Minibinder design against a bacterial EVE domain-containing protein

The target was an EVE domain-containing protein from bacteria.

Target sequence: MAKYWLIKSEPDVYSIDDLQKDKKTFWDGVRNYQARNFMRDEMKKGDQVIFYHSNTEPPGAVGICEVVKEGYPDFTAFDPDDKHYDPKSKEDNPTWIMVDVKFVKKFNNPVSIPEIKENPKLKNMKLVQRGNRLSVMPVTKTEFDEIVKMGK

Starting binder sequence: NEFYEMMAKMLEEMIDIAEEMQSMIADQGNSEENQKMIDALSVFIQILQKMIQIVEEEEEEEKKAEAANQ

Modelled complex:
Amino acid sequence: MAKYWLIKSEPDVYSIDDLQKDKKTFWDGVRNYQARNFMRDEMKKGDQVIFYHSNTEPPGAVGICEVVKEGYPDFTAFDPDDKHYDPKSKEDNPTWIMVDVKFVKKFNNPVSIPEIKENPKLKNMKLVQRGNRLSVMPVTKTEFDEIVKMGK
Amino acid sequence: NEFYEMMAKMLEEMIDIAEEMQSMIADQGNSEENQKMIDALSVFIQILQKMIQIVEEEEEEEKKAEAANQ
């Protein structure tokens, strides 16, 4: 059965509109070990993913994408000129993982973080939990469906 | 209240320490044993995050009980 996820992106760096234009992209630059482990061990081809715009006004869920390539080495970690370079990550023993995602849908009604926090069906989402530091995180099917409903 | 805030903050500090430990282990090299320790710390961080959720749920239940007694 497909699992459900949320990924964060700053729209000034990579927006839902950029993904729509590109059709698909590799999801590089994840440098948190929990988020990496989700991508390495749990994300599977066909999994449905909420695309979330972070560090903007207002932050919120703006669309849906789908995993199309399962975890593989994040090659940006090997390039010294890349902003995501990590000299400890080696090609023969890579530290960091990425997936590929494809565009599925841009919401007609972006679902802002205040709207998520006010919805009793979403109160336990990892996204709104104190202590959450993840840019890649699981969501339940119920949470996913409610976000899609709110976003239309 | 101040008690629940103190507990949540202590748990957040433990998450910070665990992440620092992951960084220190990674600085020693990318061996399979080091990866296993990093993965174990990731599980520990997940447990700490769940504990913060429990603390906040207890605070919410206490607020509801106080409102009902007014």
């Amino acid at each position: 059965m497909a699992k459900y996820w949320l990924i964060k992106s700053e729209p000034d760096v990579y927006s839902i509109d950029d993904l729509q234009k590109d059709k698909k992209t590799f999801w590089d630059g994840v440098r948190n070990y929990q988020a990496r482990n989700f991508m390495r061990d749990e994300m599977k081809k066909g999994d449905q993913v909420i695309f979330y715009h972070s560090n903007t006004e207002p932050p919120g869920a703006v669309g849906i994408c789908e995993v199309v390539k399962e975890g593989y080495p994040d090659f940006t970690a090997f390039d010294p000129d890349d902003k995501h370079y990590d000299p400890k990550s080696k090609e023969d023993n890579p530290t960091w993982i990425m997936v590929d995602v494809k565009f599925v849908k841009k919401f007609n009604n972006p679902v802002s973080i205040p709207e998520i926090k006010e919805n009793p069906k979403l109160k336990n989402m990892k996204l709104v939990q104190r202590g959450n530091r993840l840019s890649v995180m699981p969501v339940t099917k119920t949470e996913f469906d409610e976000i899609v409903k709110m976003g239309k | 209240n101040e008690f629940y805030e103190m507990m949540a903050k202590m748990l957040e500090e433990m998450i910070d320490i665990a992440e620092e430990m992951q960084s220190m282990i990674a600085d020693q090299g990318n061996s399979e044993e080091n990866q296993k320790m990093i993965d174990a710390l990731s599980v520990f961080i997940q447990i700490l995050q769940k504990m913060i959720q429990i603390v906040e749920e207890e605070e919410e239940e206490e607020k509801k009980a106080e409102a009902a007694n007014q």

All structures and outcomes described here were computed, and none came from measurement.

The first variant made the mutation Gln35→Glu in the binder's second helix, where the glutamine hydrogen-bonded to target Arg36. In its presence, predicted binding appeared essentially unaffected. The glutamate formed a salt bridge with the same arginine, apparently an even trade for the hydrogen bond. The starting design remained the template, meaning the best design so far and the basis for the next variant.

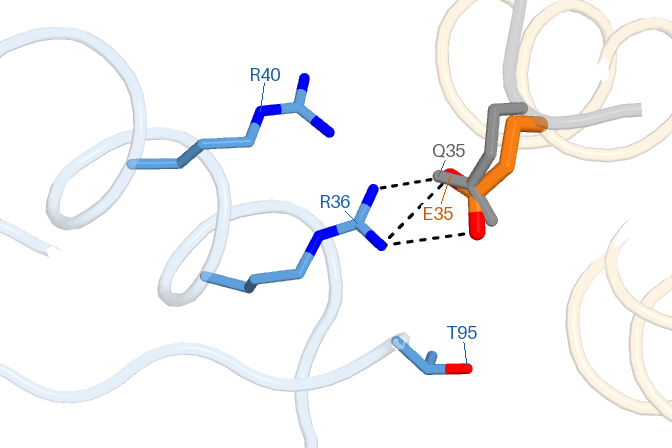
Gln35→Glu near target Arg36, Arg40 and Thr95, with the old side chain in gray, the new one in orange and target residues in blue. Throughout, dashed lines are the polar contacts of just the one model drawn; the text counts only contacts that most of the models share.

Asp16→Ile, in the first helix, replaced an aspartate that formed a salt bridge with target Arg133. Predicted binding was on par with that of the template, which was kept. The isoleucine only grazed Arg133. Binder Glu19 took over from Ile15 in packing against that arginine, binder Gln53 gained a hydrogen bond to target Asn124, and binder Gln49 lost one to the backbone of target Gly131. These shifts may have balanced out.

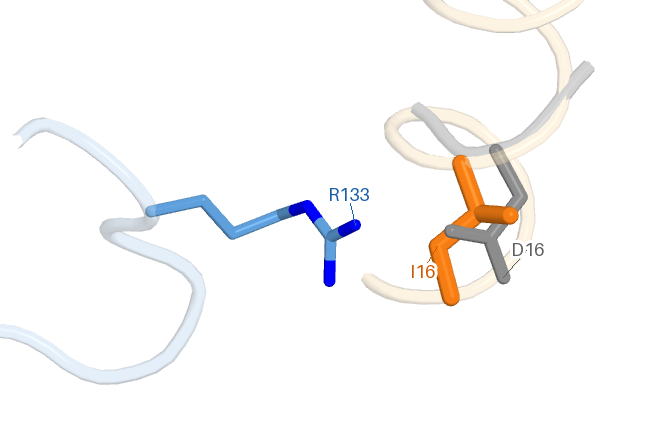
Asp16→Ile beside target Arg133.

Glu19→Gln removed the charge from another first-helix residue paired with target Arg133. The mutation left the modelled interaction about as strong as before and was not adopted. The glutamine made only glancing contact with target Asn32 and Arg133. With binder Asp16 nearby, the arginine probably did not need both acids.

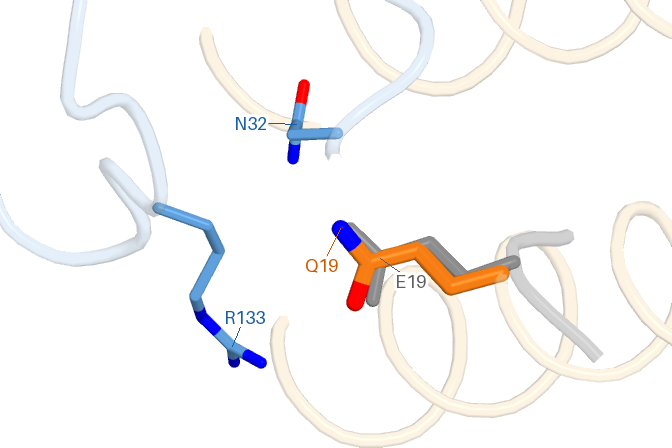
Glu19→Gln beside target Asn32 and Arg133.

Asp39→Ser and Gln49→Leu were made together in the second helix. Asp39 had formed salt bridges with target Arg36 and Arg40 and a hydrogen bond to Asn37, while Gln49 had hydrogen-bonded to target Gln34 and the Gly131 backbone. With both mutations present, predicted binding appeared diminished, and the pair was dropped. The variant could not be placed reliably on the target, so its contacts were unknown. Loss of polar interactions was a plausible cause, but neither mutation could be singled out.

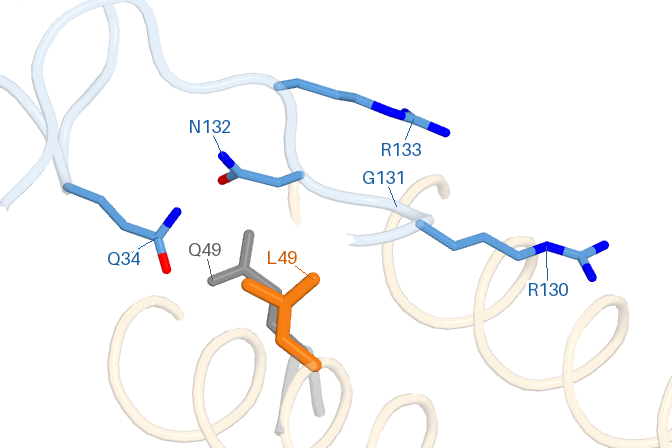
Gln49→Leu with target Gln34 and the stretch from Arg130 to Arg133.

Ser42→Asn enlarged a second-helix residue that only just reached target Tyr33, Gln34 and Asn37. Predicted binding was better than that of the template, and this variant took its place. The asparagine packed against Tyr33 and Gln34 and hydrogen-bonded to the Tyr33 backbone, suggesting that a longer polar side chain spanned a gap that serine could not. Binder Glu12 also gained a backbone hydrogen bond to target Arg133. The gains apparently outweighed the loss of binder Asp39's salt bridge with target Arg40 and of the contacts from binder Ile45 and Gln49 to target Gln34.

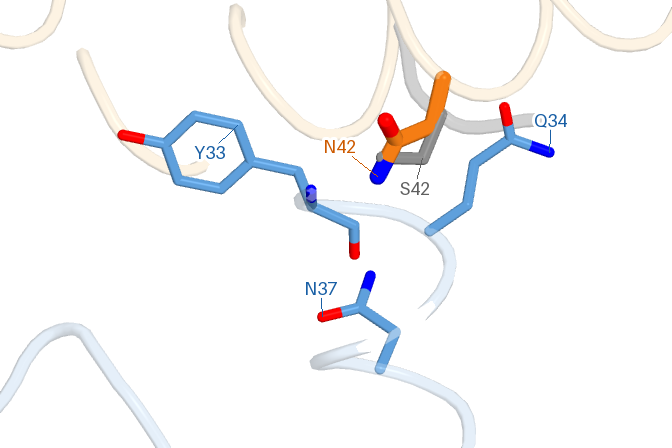
Ser42→Asn beside target Tyr33, Gln34 and Asn37.

Asp27→His changed the end of the first helix, where the aspartate lay against target Lys88 and formed a salt bridge with it. The computed strength of the interaction was largely undisturbed, and the template stood. Histidine kept the packing without the salt bridge, and binder Gln53 lost a hydrogen bond to target Gln129. The charge pair with this loop lysine seemed to contribute little.

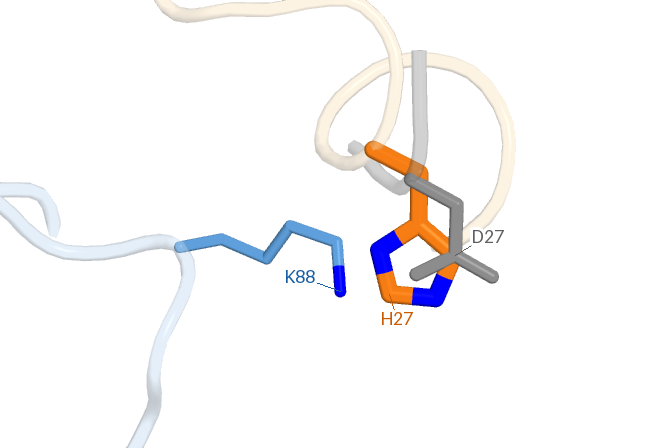
Asp27→His beside target Lys88.

Glu56→Gln neutralized a second-helix residue that rested against target Arg130. In its presence, binding appeared unaffected in the prediction, and the mutation was set aside. The similarly shaped glutamine still packed against the arginine, although binder Gln53 again lost its hydrogen bond to target Gln129. Shape probably mattered more than charge at position 56.

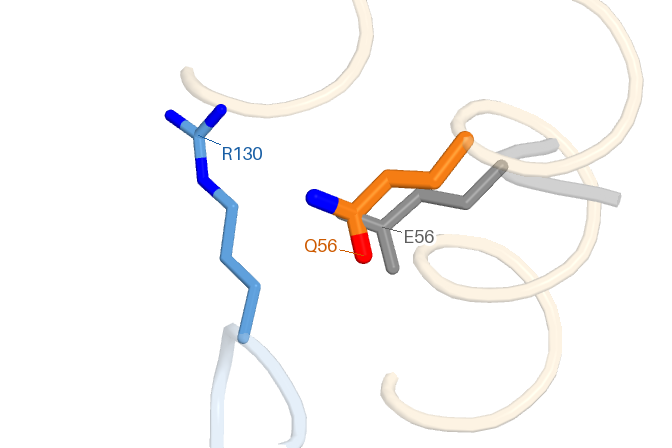
Glu56→Gln beside target Arg130.

Asp39→Thr replaced an aspartate that, in this template, formed a salt bridge with target Arg36 and a hydrogen bond to target Asn37. Binding was predicted to be worse than that of the template, so Asp39 stayed. Threonine preserved the hydrogen bond but not the salt bridge, while binder Asn30 gained a hydrogen bond to the backbone of target Pro94. A neutral, branched side chain probably suited this basic stretch of target helix less well than an acid.

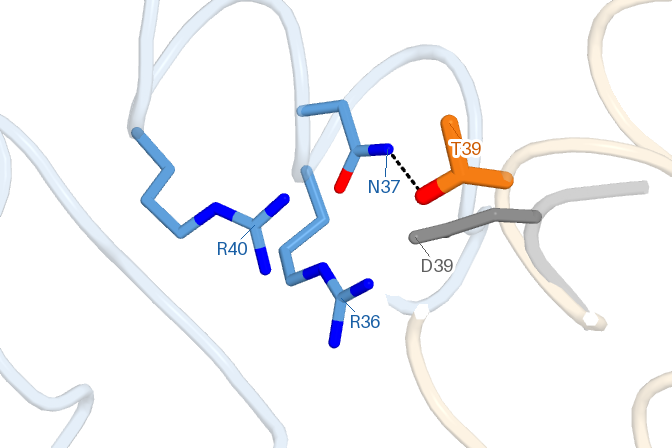
Asp39→Thr near target Arg36, Asn37 and Arg40.

Asn30→His, in the loop between the binder's helices, was combined with Gln35→Glu. Asn30 had hydrogen-bonded to target Thr95 and shared backbone hydrogen bonds with target Asn93, and Gln35 had hydrogen-bonded to target Arg36. Due to the two mutations, the predicted interaction was reinforced, and both entered the template. His30 packed against Asn93 and hydrogen-bonded to it through both backbone and side chain, while Glu35 formed salt bridges with target Arg36 and Arg40. Gln35→Glu alone had made little difference, but on an earlier template and without bridging to Arg40. The gain could therefore have come from the ring packing, the added charge pairing or both.

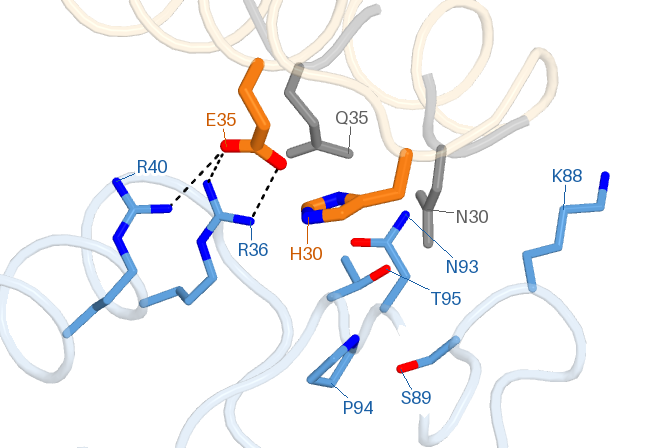
Asn30→His and Gln35→Glu among target residues including Arg36, Arg40, Asn93 and Thr95.

Ala26→Gly removed a methyl group near the end of the first helix, where the alanine brushed target Tyr33. In its presence, modelled binding appeared enhanced, and the variant became the template. Glycine made only faint contact with target Tyr33 and Lys88, and binder His30 lost its side-chain hydrogen bond to target Asn93. The contacts did not explain the gain, though a more flexible backbone may have helped the adjoining loop settle.

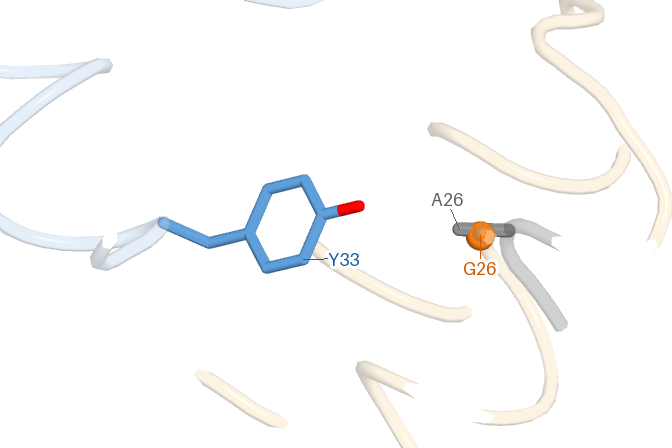
Ala26→Gly near target Tyr33.

Glu62→Ala altered a residue far along the second helix that had no lasting contact with the target. Expected binding was on par with that of the template, which was retained. Alanine made no regular contact either, consistent with a position outside the interface.

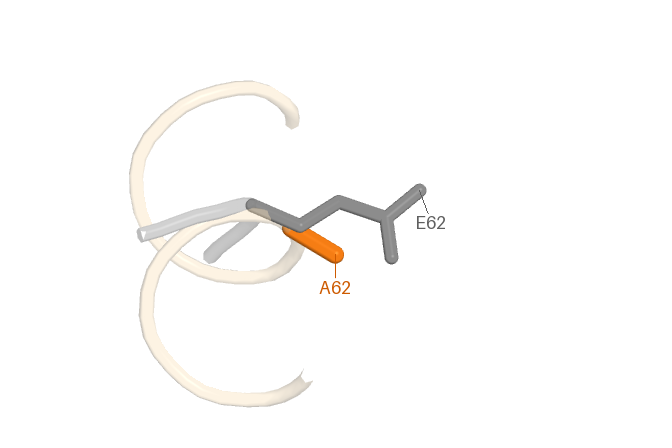
Glu62→Ala, with no target residue close enough to draw.

Ile52→Asp put an acid in the second helix where isoleucine had packed against target Arg130. Due to this mutation, the modelled interaction was undermined, and Ile52 was kept. Binder Asp52 and Glu59 both formed salt bridges with Arg130, and binder His30 regained its hydrogen bond to target Asn93. However, Arg130 lost its salt bridge with binder Glu5 and its packing with binder Glu12, and binder Gln49 let go of target Gly131. The isoleucine probably supported the arginine's long side chain in a way that extra charge could not replace.

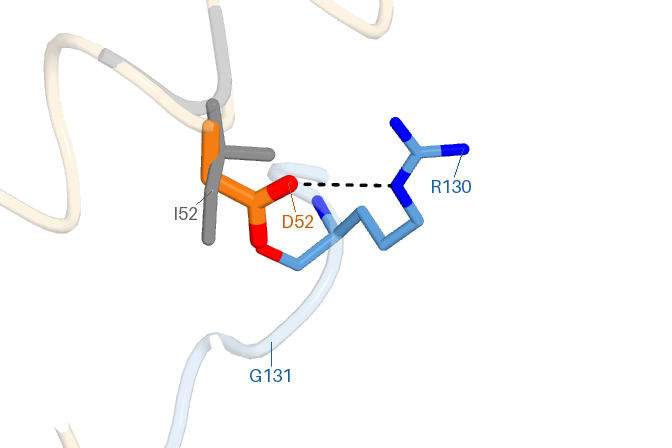
Ile52→Asp beside target Arg130 and Gly131.

Asp16→Ile was tried again on the updated template, where the aspartate still paired with target Arg133. In its presence, predicted binding appeared little changed, and it was not carried forward. As before, isoleucine hardly reached the arginine, binder Glu19 packed against it, and binder Gln49 lost its hydrogen bond to target Gly131. The Asp16 salt bridge seemed dispensable in both backgrounds.

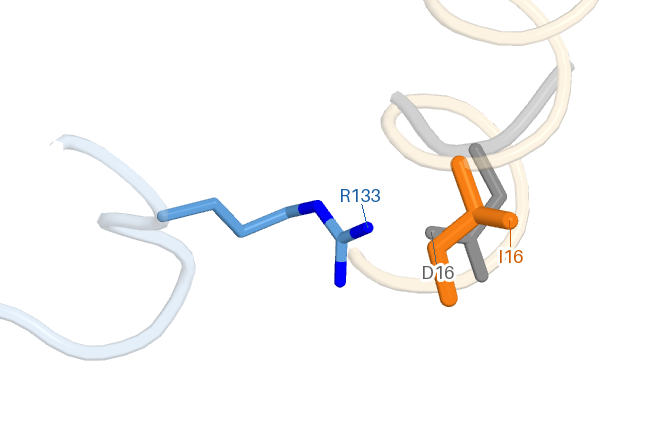
Asp16→Ile next to target Arg133.

Ile15→Asp, in the first helix, was paired with Ile52→Asp. Ile15 had lightly contacted target Gly131 and Arg133, and Ile52 had lain against target Arg130. Predicted binding was far worse than that of the template, and both were discarded. Asp15 formed a salt bridge with Arg133, Asp52 paired with and packed against Arg130, and binder His30, Asp39 and Asn42 gained polar contacts. Yet Arg130 lost its salt bridge with binder Glu5 and its packing with binder Ala8 and Glu12. The drop exceeded that for Ile52→Asp alone, perhaps because replacing both hydrophobic residues with charges disturbed how the helices packed together.

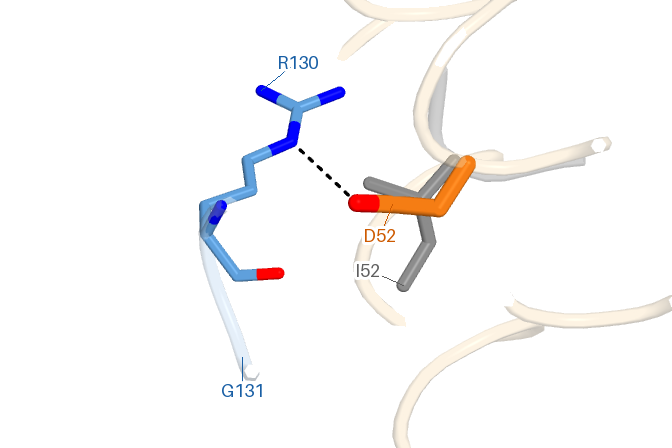
Ile52→Asp in the double variant, with target Arg130 and Gly131.

Ser31→Thr in the loop and Glu58→Met in the second helix changed two residues with no persistent target contact. The pair left the predicted interaction essentially undisturbed and was not adopted. Neither new side chain engaged the target, and an added hydrogen bond from binder His30 to the backbone of target Asn93 brought no evident benefit.

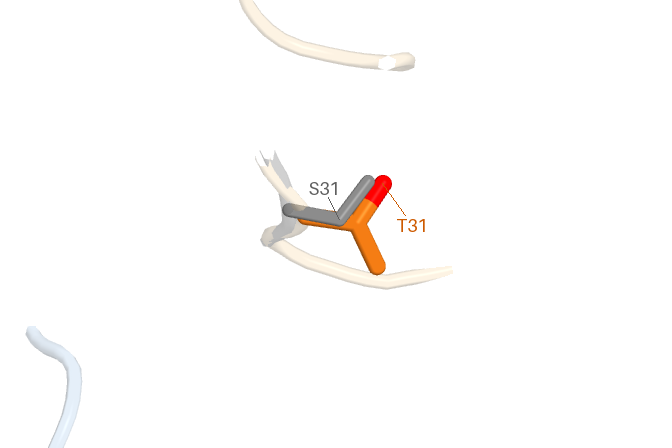
Ser31→Thr, with no target residue near enough to show.

Glu58→Met was then made alone, again replacing a glutamate that stood clear of the target. In its presence, computed binding appeared unaffected, and the template stood. Methionine also made no steady contact, which suggested that the preceding pair had not concealed opposing effects.

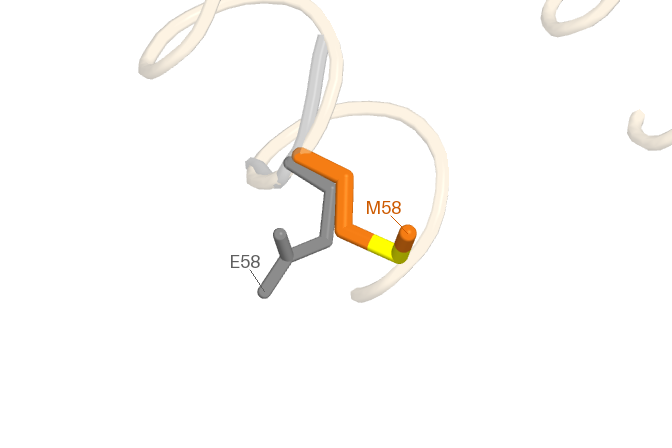
Glu58→Met, with no target residue close enough to appear.

Lys9→Arg, in the first helix, was combined with Asp39→Thr. Lys9 had skimmed target Arg130, and Asp39 by now held only its hydrogen bond to target Asn37. Modelled binding was worse than that of the template, and neither mutation was kept. Arg9 brought its positive charge close to Arg130, and although Thr39 retained the hydrogen bond, binder Asn42 no longer packed against target Tyr33. Charge repulsion may have contributed, as may the removal of an acid from beside the target's basic helix, but the effects could not be separated.

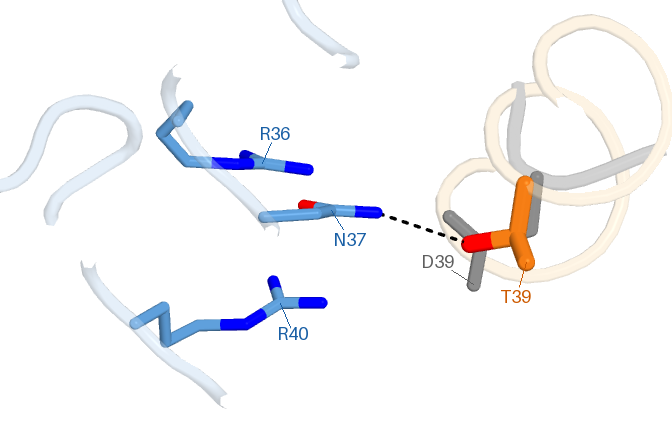
Asp39→Thr in the double variant, with target Arg36, Asn37 and Arg40.

Glu12→Gln neutralized a first-helix glutamate that both packed against target Arg130 and formed a salt bridge with it. Due to this mutation, the predicted interaction was weakened, and Glu12 stayed. The glutamine lay against target Gly131 instead, while binder Gln49 lost its hydrogen bond to that glycine and binder Gln53 lost its packing with target Gln129. Since the two side chains are close in size, the charge was probably what held this residue on Arg130.

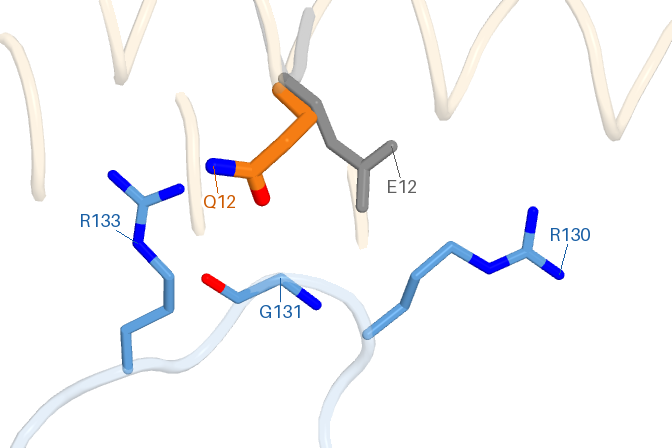
Glu12→Gln near target Arg130, Gly131 and Arg133.

The best design overall carried Ala26→Gly, Asn30→His, Gln35→Glu and Ser42→Asn. It was predicted to bind far better than the starting design, and its interface was modelled with confidence.

Final binder sequence: NEFYEMMAKMLEEMIDIAEEMQSMIGDQGHSEENEKMIDALNVFIQILQKMIQIVEEEEEEEKKAEAANQ

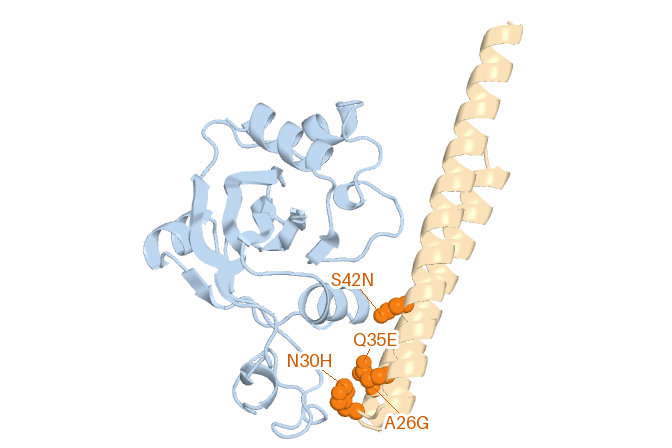
The final complex, with the target in pale blue, the binder in pale orange and the side chains that differ from the start as orange spheres.

The predictions favored a binder that surrounded target Arg130 with both charge and nonpolar surface. Binder position 12 called for an acid and position 52 for a hydrophobic side chain, with Glu5, Ala8 and Glu56 adding further contact. Along the target helix from Tyr33 to Arg40, they favored an asparagine at binder position 42 to reach Tyr33 and Gln34, and an aspartate at 39 beside Asn37. Glutamate at 35, facing target Arg36 and Arg40, was favored jointly with histidine at 30 against target Asn93, and glycine was preferred to alanine at 26.

The binder's charges at 16, 19, 27 and 56 could each be given up singly at little predicted cost, and positions 31, 58 and 62 tolerated the mutations tried. The predictions argued against neutralizing Glu12, replacing Asp39 with threonine, or putting aspartate at 52, especially together with aspartate at 15, even though new salt bridges formed. Arginine at 9 and leucine at 49 were also suspect, although each was tried only alongside a mutation at 39.